Scientist: The target is cytokinin riboside 5'-monophosphate phosphoribohydrolase from Rhodospirillaceae: MENYFTVCIFCGSSEGYRPSYCSAAEQLGTVLGRSGIDIIYGGGRTGLMGKVADAALAAGARVTGVIPTFLKKTEIAHQNLSELIVTDCMHTRKRIMYDRANLFVSLPGGVGTLDETVEVMAWVQLNIFRKKIILLNIESYWEPFVDLIRHSYDEGFSKEENMSIITLVESIDSLLKIINESRLVHNP

The starting antibody Fv, with its heavy (HC) and light (LC) chains each numbered sequentially, is: VH: EVQLVESGGGLVQPGGSLRLSCVASGFTFGDYVMNWVRQAPGKGLEWLSYIGRDSGITYYADSVKGRFTISRDNAKNSMYLQMNSLRAEDTAVYYCVRWAVLRGGTYFQRRADSWGQGTLVTVSS VL: DIVMTQSPLSLPVTPGEPASISCRSSQSLHEFLVIYLDWYLQKPGQSPQLLIYLASFRFSGVPDRFSGSGSGTDFTLKISRVEAEDVGVYYCMQDATPITFGQGTRLEIK

Backbone model:
């Protein structure tokens, strides 16, 4: 389809402590939906997950959620999505999310967000696909993670050419520029 | 060629109901956000409602919330506006409007690019 | 709601001469490098048609005598040389929040 571009969002099932997390999630969902970008995400209604999904839907996006049966109560499966895919395990959840996405954006989140972020990084490093991975650095949330990744490279566990696997952006403006550049390549 | 054809307008008494239809052709209807806009005689434009590409996602202007219901049937290339509890101030030409993603420089945005010819609703006793 | 204010409301022009229409919003329409302001023309007896979107981009098929400019809260539509087919009512529209239109500017030939 000529006008379709799908972004996968990784983010927390909680709101975190800083109001800027929720406001950025809402702004991101709104901006992507208004731009004609569709979203795939974890399918929950809680935390940043719900904020992104609700804002994107309100802005005209199709939003696909992918949630395993055992997380439906914990993340409170979203009832009003364009599509909700229920899976039997986390591996199937993540595979569907990764396969359908043209690129990935990580917002603040816990271990589940880190798991997803690192897994797609590993897949890019292994040349399984060449999709962009963007970290939205709200109030420096991702700095400790970037420091850890750099440390692993400095200590000889990763090659220098792998330092470009992730892109850290400080604003939704910068994020949207990268997404639109990727979209132009995908839909010239 | 993109075509949007409204129908179902007419004369109705205050408190009555009407159902407007918009039939689309010349494009893949299910790929587009659709809208209703009205224009009272001799007056400006008022945005009423929109429906996302999936029928469960709807929004309404405060002036019609609770009285009007937008819906769509993508298999029939059709959008509908169910209007209940009609009032004299609802007298207007009602337009079906398509929102398409248009490119502006390096950005893409949904814009109202195609309008139907309108259907007249008159609410009077 | 964002209030959109157009001026003038009536604009008589001589064919071949330029015309300019102003639109002001009650708050900024500029978010994330995107400007949520469009211009429409409603010719006599017709439905509205899109002219300019995102403040400055001409829609397909719109003659290059039409141009849009502005940012923030102040926007302008210009017609470099008015032709007879340009008669009608011009509306600005914003969709940064619930969609609203300006009151319209009626362009007429003197």

Colleague: The structures and outcomes here all come from a prediction model, and real binding may differ.

Scientist: What's your best estimate for HC R103M with LC L33K: do they strengthen, weaken or preserve binding?

Colleague: They weaken it, by this estimate. HC CDR3 loses a positive charge, and LC CDR1 gains one in place of a hydrophobic leucine. Neither this variant nor the starting design settles into a reliable pose, so contacts can't explain the drop. The starting design remains the current lead.

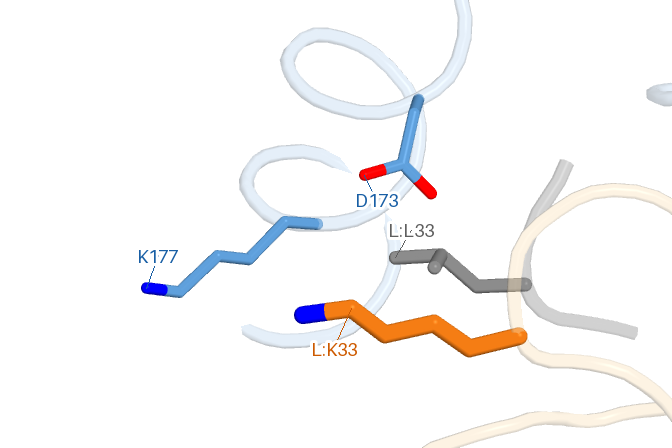
LC L33K with target Asp173 and Lys177, showing the old side chain in gray, the new one in orange and target residues in blue. Dashes in these pictures mark polar contacts in a single prediction; the discussion ignores those that don't recur across predictions.

Scientist: Could HC F108R with LC D95E cost the binder some of its grip?

Colleague: Yes, the predicted grip loosens. An aromatic ring in HC CDR3 becomes a charged side chain, and an acid in LC CDR3 grows by one carbon. The placement on the target is still uncertain, so I can't blame either change. Both are left behind.

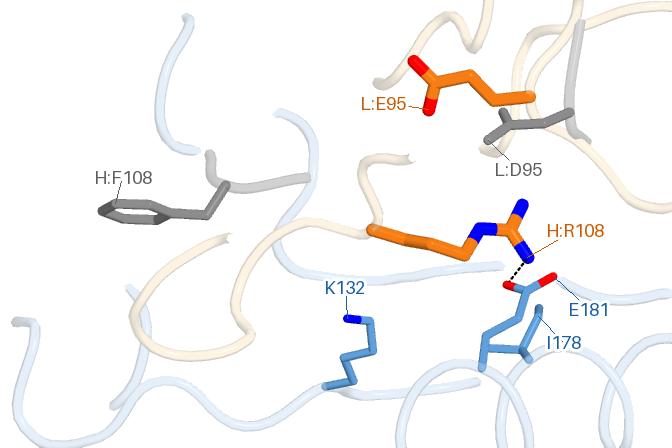
HC F108R and LC D95E with target Lys132, Ile178 and Glu181, the old binder laid onto the new pose.

Scientist: Does HC G30S with HC R53E hurt binding?

Colleague: Yes, the model expects it to. Serine restricts a flexible backbone position in HC CDR1, while glutamate reverses a charge in HC CDR2. There is no trustworthy pose to show which matters, and the current lead stays.

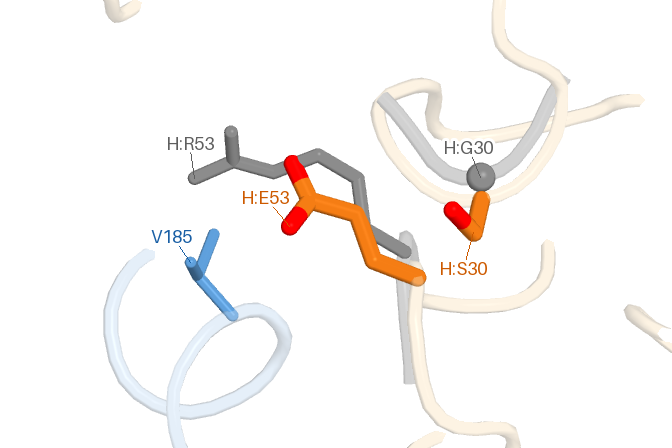
HC R53E and HC G30S with target Val185, the old binder laid onto the new pose.

Scientist: Would you keep or drop the variant with HC Y107F and HC F108H?

Colleague: Drop it; predicted binding suffers. These CDR3 neighbours both stay aromatic, but the first loses its hydroxyl and the second becomes smaller and more polar. Again the complex is too uncertain to supply a reason.

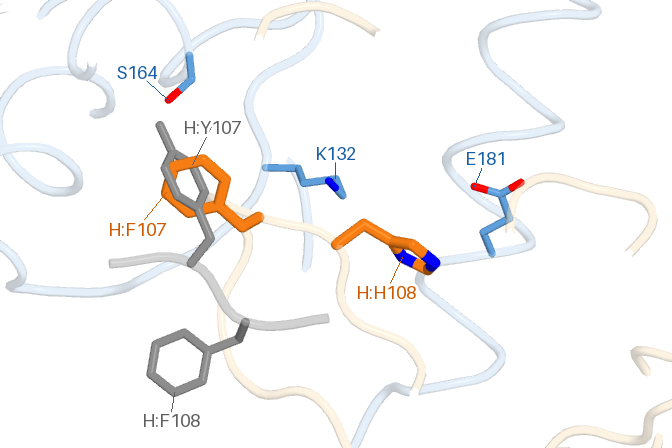
HC F108H and HC Y107F with target Lys132, Ser164 and Glu181, the old binder laid onto the new pose.

Scientist: Would you estimate that HC T106E strengthens, weakens or preserves binding?

Colleague: Strengthens, by this estimate, and the variant becomes the current lead. With threonine at this CDR3 position there is no dependable pose; with glutamate there is one. Yet HC Glu106 only grazes target Asn180 and Leu184, too little to explain the gain. The longer, charged side chain may favor a loop shape that lets the rest of the binder dock.

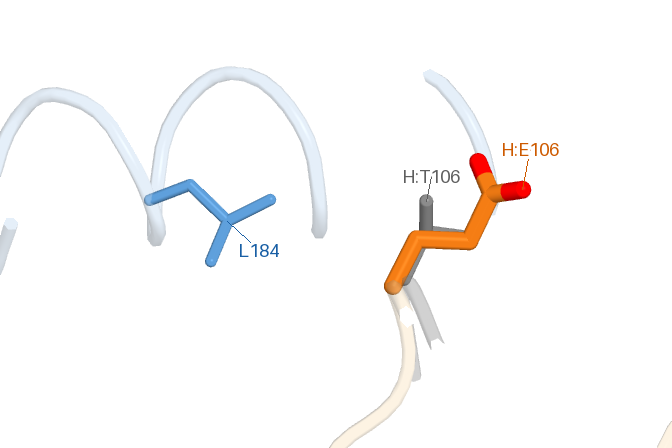
HC T106E with target Leu184.

Scientist: Could HC R53Y with HC E106D loosen the grip?

Colleague: Yes, the predicted grip loosens sharply, and the pose becomes unreliable. In the current lead, HC Arg53 forms a salt bridge with target Asp38 and lies against target Arg62 despite their like charges. Tyrosine can't supply that salt bridge. Aspartate at HC 106 keeps the charge but shortens the reach toward target Asn180 and Leu184. Either change could be responsible, and neither is kept.

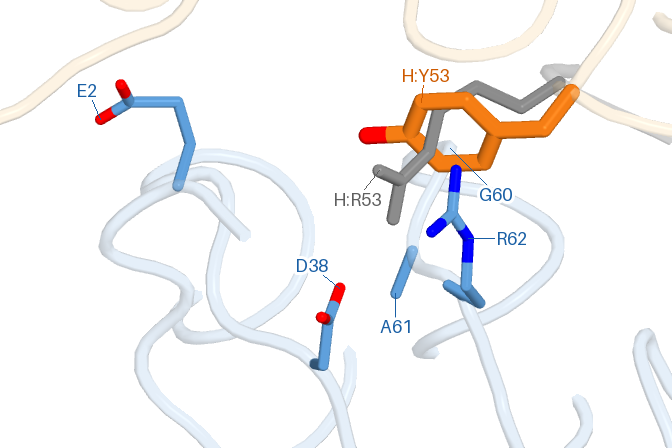
HC R53Y with target Glu2, Asp38, Gly60, Ala61 and Arg62.

Scientist: Does LC F32V with LC Y36H hurt binding?

Colleague: Yes, badly, in the prediction. Both positions are in LC CDR1, where Phe32 rests on target Gln27, Val31 and Ile172, and Tyr36 rests on target Arg34. Valine and histidine offer less surface for that packing, which may be why the variant has no clear pose. I can't separate their effects, and the current lead stands.

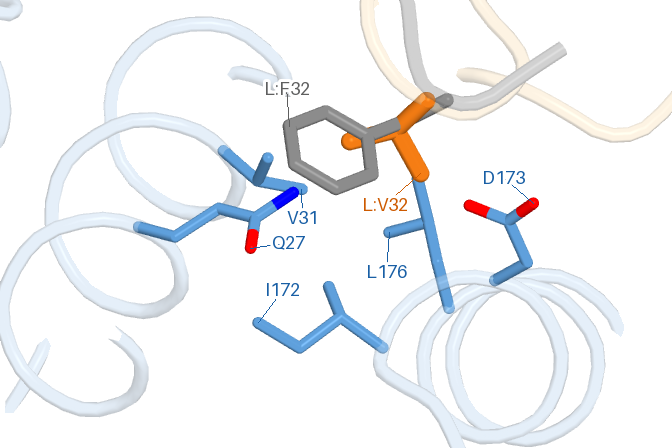
LC F32V with target Gln27, Val31, Ile172, Asp173 and Leu176.

Scientist: Would you keep the HC V101F variant or drop it?

Colleague: Drop it; predicted binding suffers greatly. HC Val101, in CDR3, just brushes target Glu2, Ser35, Gly36 and Arg183. With phenylalanine the model can no longer place the binder with confidence. Light contacts needn't mean spare room, and the ring probably crowds this spot or distorts the loop.

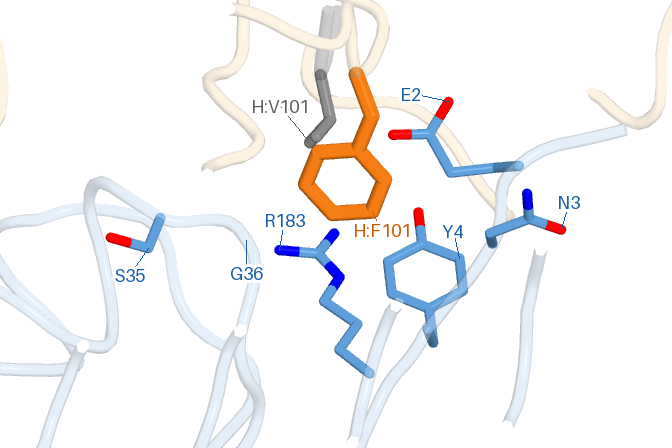
HC V101F with target Glu2, Asn3, Tyr4, Ser35, Gly36 and Arg183.

Scientist: What's your estimate for HC G30E with LC Y36F: stronger, weaker or unchanged binding?

Colleague: Stronger, by this estimate, so both join the current lead. LC Phe36 packs on target Arg34 as tyrosine does, suggesting the hydroxyl is dispensable. HC Gly30 has a backbone hydrogen bond to target Arg62, whereas Glu30 makes no consistent contact in this variant.

Elsewhere, HC Arg110 gains packing on target Gly60, but HC Asp54 loses its salt bridge to target Arg62 and LC Leu33 leaves target Asp173. Those mixed shifts don't explain the improvement or single out either change.

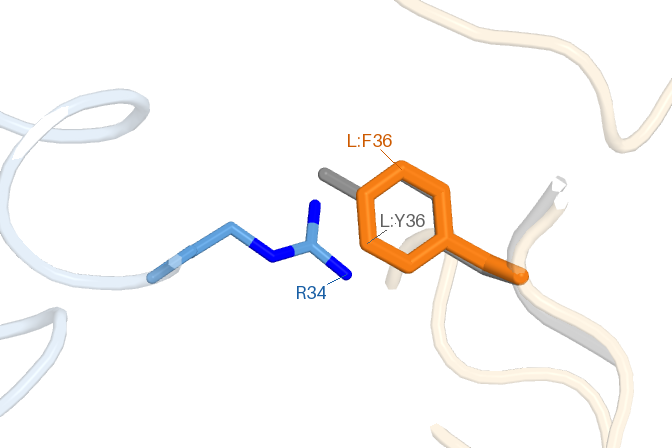
LC Y36F with target Arg34.

Scientist: Could HC R110W cost the binder some grip?

Colleague: No, the predicted grip tightens, and this becomes the current lead. HC Arg110, in CDR3, hydrogen bonds to the backbones of target Gly33 and Gly60 and packs on the latter. Tryptophan keeps the bond to target Gly33 and a backbone-to-backbone bond with target Arg34, but gives up target Gly60 to pack on target Arg34 and Gly36.

My inference is that a broad, neutral ring suits this helix end better than another positive charge near the target's arginine. The gain comes even though HC Tyr50 loses a hydrogen bond to the backbone of target Ala58.

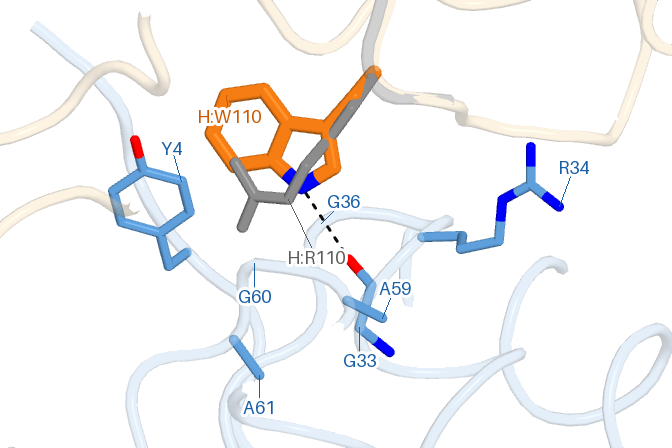
HC R110W with target Tyr4, Gly33, Arg34, Gly36, Ala59, Gly60 and Ala61.

Scientist: Does HC S55P hurt binding?

Colleague: No, predicted binding is essentially unchanged. Neither serine nor proline at this CDR2 position holds a contact with the target, and the loop seems to tolerate the stiffer backbone. HC Asp31 comes near the like-charged target Glu2, with no evident net cost. The current lead keeps serine.

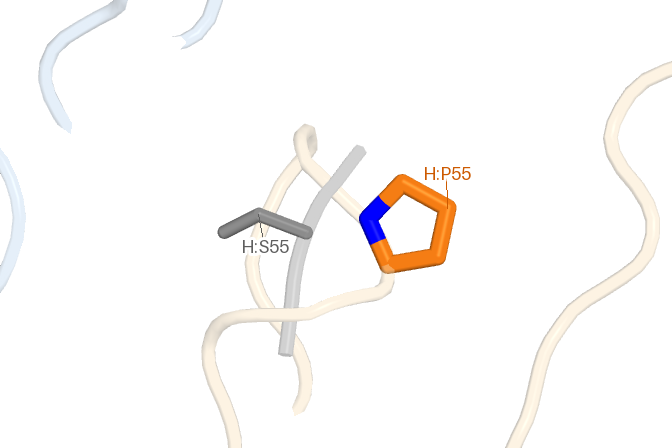
HC S55P, with no target residue close enough to be drawn.

Scientist: Would you keep or drop the HC Y32F variant?

Colleague: Either way; predicted binding hardly shifts. HC Tyr32, in CDR1, skims target Met1 and Glu2, and phenylalanine skims only the methionine. The hydroxyl appears to contribute little, and the current lead stays as it is.

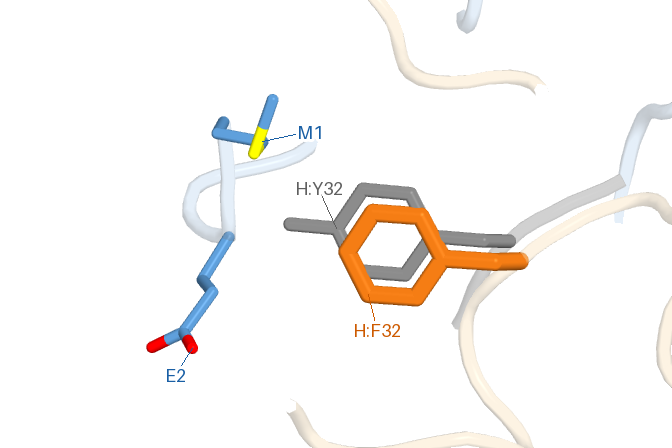
HC Y32F with target Met1 and Glu2.

Scientist: By your estimate, does HC D31E with HC Y107N strengthen, weaken or preserve binding?

Colleague: The pair strengthens predicted binding, and both enter the current lead. HC Glu31 retains the aspartate's salt bridge with target Arg62 and its packing on target Tyr4, while the longer side chain also reaches target Met1. At HC 107, tyrosine's packing on target Leu176 gives way to an asparagine hydrogen bond with target Asn180.

Either the extra reach or the pairing of amides could account for the gain. HC Arg111 also ends up near target Arg34, a potentially repulsive pairing.

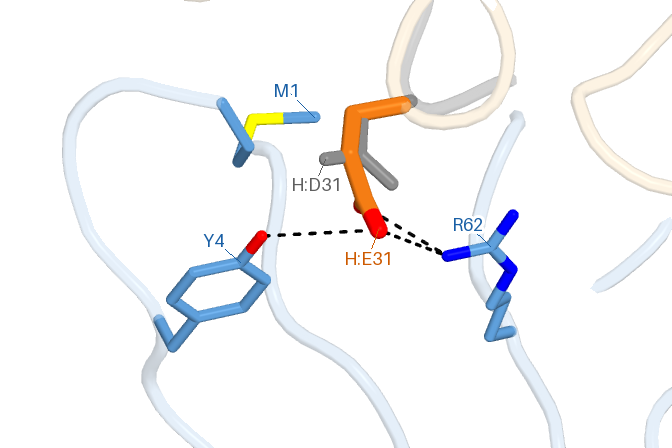
HC D31E with target Met1, Tyr4 and Arg62.

Scientist: Could HC S55P with LC F32Y cost any grip?

Colleague: No, the predicted grip stays about as before. HC Pro55 again has no lasting contact. LC Tyr32 preserves the ring's packing on target Gln27, Val31 and Ile172 and adds a hydrogen bond to that glutamine. HC Arg111 also moves away from target Arg34. These look favorable but bring no clear gain, so neither change is adopted.

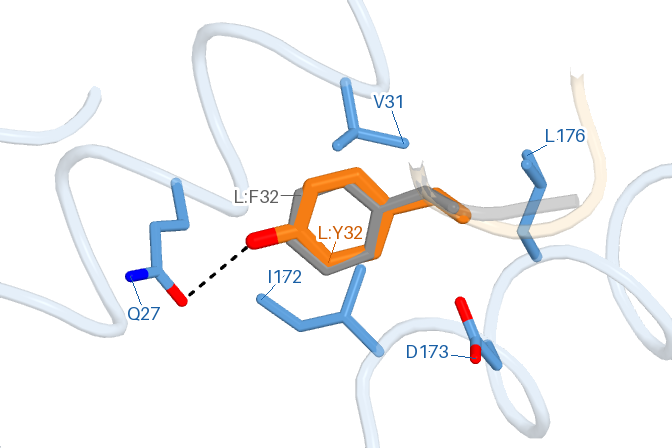
LC F32Y with target Gln27, Val31, Ile172, Asp173 and Leu176.

Scientist: Does LC F32Y alone hurt binding?

Colleague: No, modelled binding is much the same, and the current lead keeps phenylalanine. Tyrosine still packs on target Val31 and Ile172, and here hydrogen bonds to target Gln27 instead of packing on it. HC Arg111 again leaves target Arg34. The new bond may merely repay the cost of taking the hydroxyl out of water.

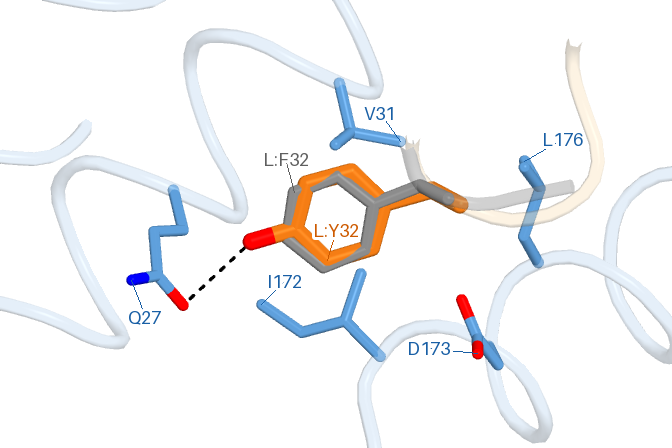
LC F32Y with target Gln27, Val31, Ile172, Asp173 and Leu176.

Scientist: Would you keep or drop HC S55P alone on the current lead?

Colleague: Either way; computed binding barely moves, so serine stays. Neither residue engages the target. HC Arg111 parts from target Arg34 here too, and since separating them repeatedly brings no gain, their repulsion is probably minor.

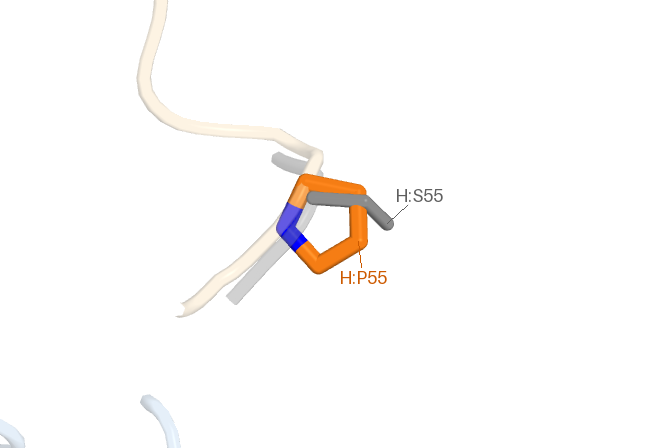
HC S55P, with no target residue close enough to be drawn.

Scientist: Which design is best overall?

Colleague: The current lead, carrying HC G30E, D31E, T106E, Y107N and R110W with LC Y36F. Its predicted binding is far better than the starting design's, though the modelled interface is only moderately certain.

Its sequence is: VH: EVQLVESGGGLVQPGGSLRLSCVASGFTFEEYVMNWVRQAPGKGLEWLSYIGRDSGITYYADSVKGRFTISRDNAKNSMYLQMNSLRAEDTAVYYCVRWAVLRGGENFQWRADSWGQGTLVTVSS VL: DIVMTQSPLSLPVTPGEPASISCRSSQSLHEFLVIFLDWYLQKPGQSPQLLIYLASFRFSGVPDRFSGSGSGTDFTLKISRVEAEDVGVYYCMQDATPITFGQGTRLEIK

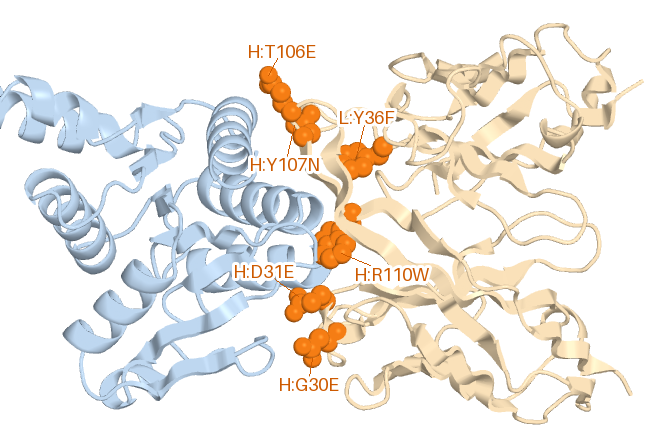
The whole final complex, with the target pale blue, the binder pale orange and side chains that differ from the start as orange spheres.

Scientist: What does this target want from a binder?

Colleague: The predictions favor surrounding target Arg34 with aromatic rings at HC 110 and LC 36, plus an acid at LC 95 for a salt bridge. Tryptophan at HC 110 is supported by a change made alone. A ring at LC 32, phenylalanine or tyrosine, covers target Val31 and Ile172.

They also favor complementary charges nearby. In the final model, HC Glu31 and Asp54 pair with target Arg62, and HC Arg53 pairs with target Asp38. Along the target's C-terminal helix, the backbone of HC Glu106 and the small polar HC Asn107 hydrogen bond to target Asn180, while HC Phe108 packs on target Arg183 and Leu184. Glutamate at HC 106 is the other change that helps by itself.

The predictions argue against a bulky ring at HC 101. They also caution against shrinking the LC CDR1 rings, removing the charge at HC 53 or shortening HC Glu106, although that evidence comes from paired changes. Proline at HC 55 and hydroxyl swaps at position 32 of either chain offer no expected gain.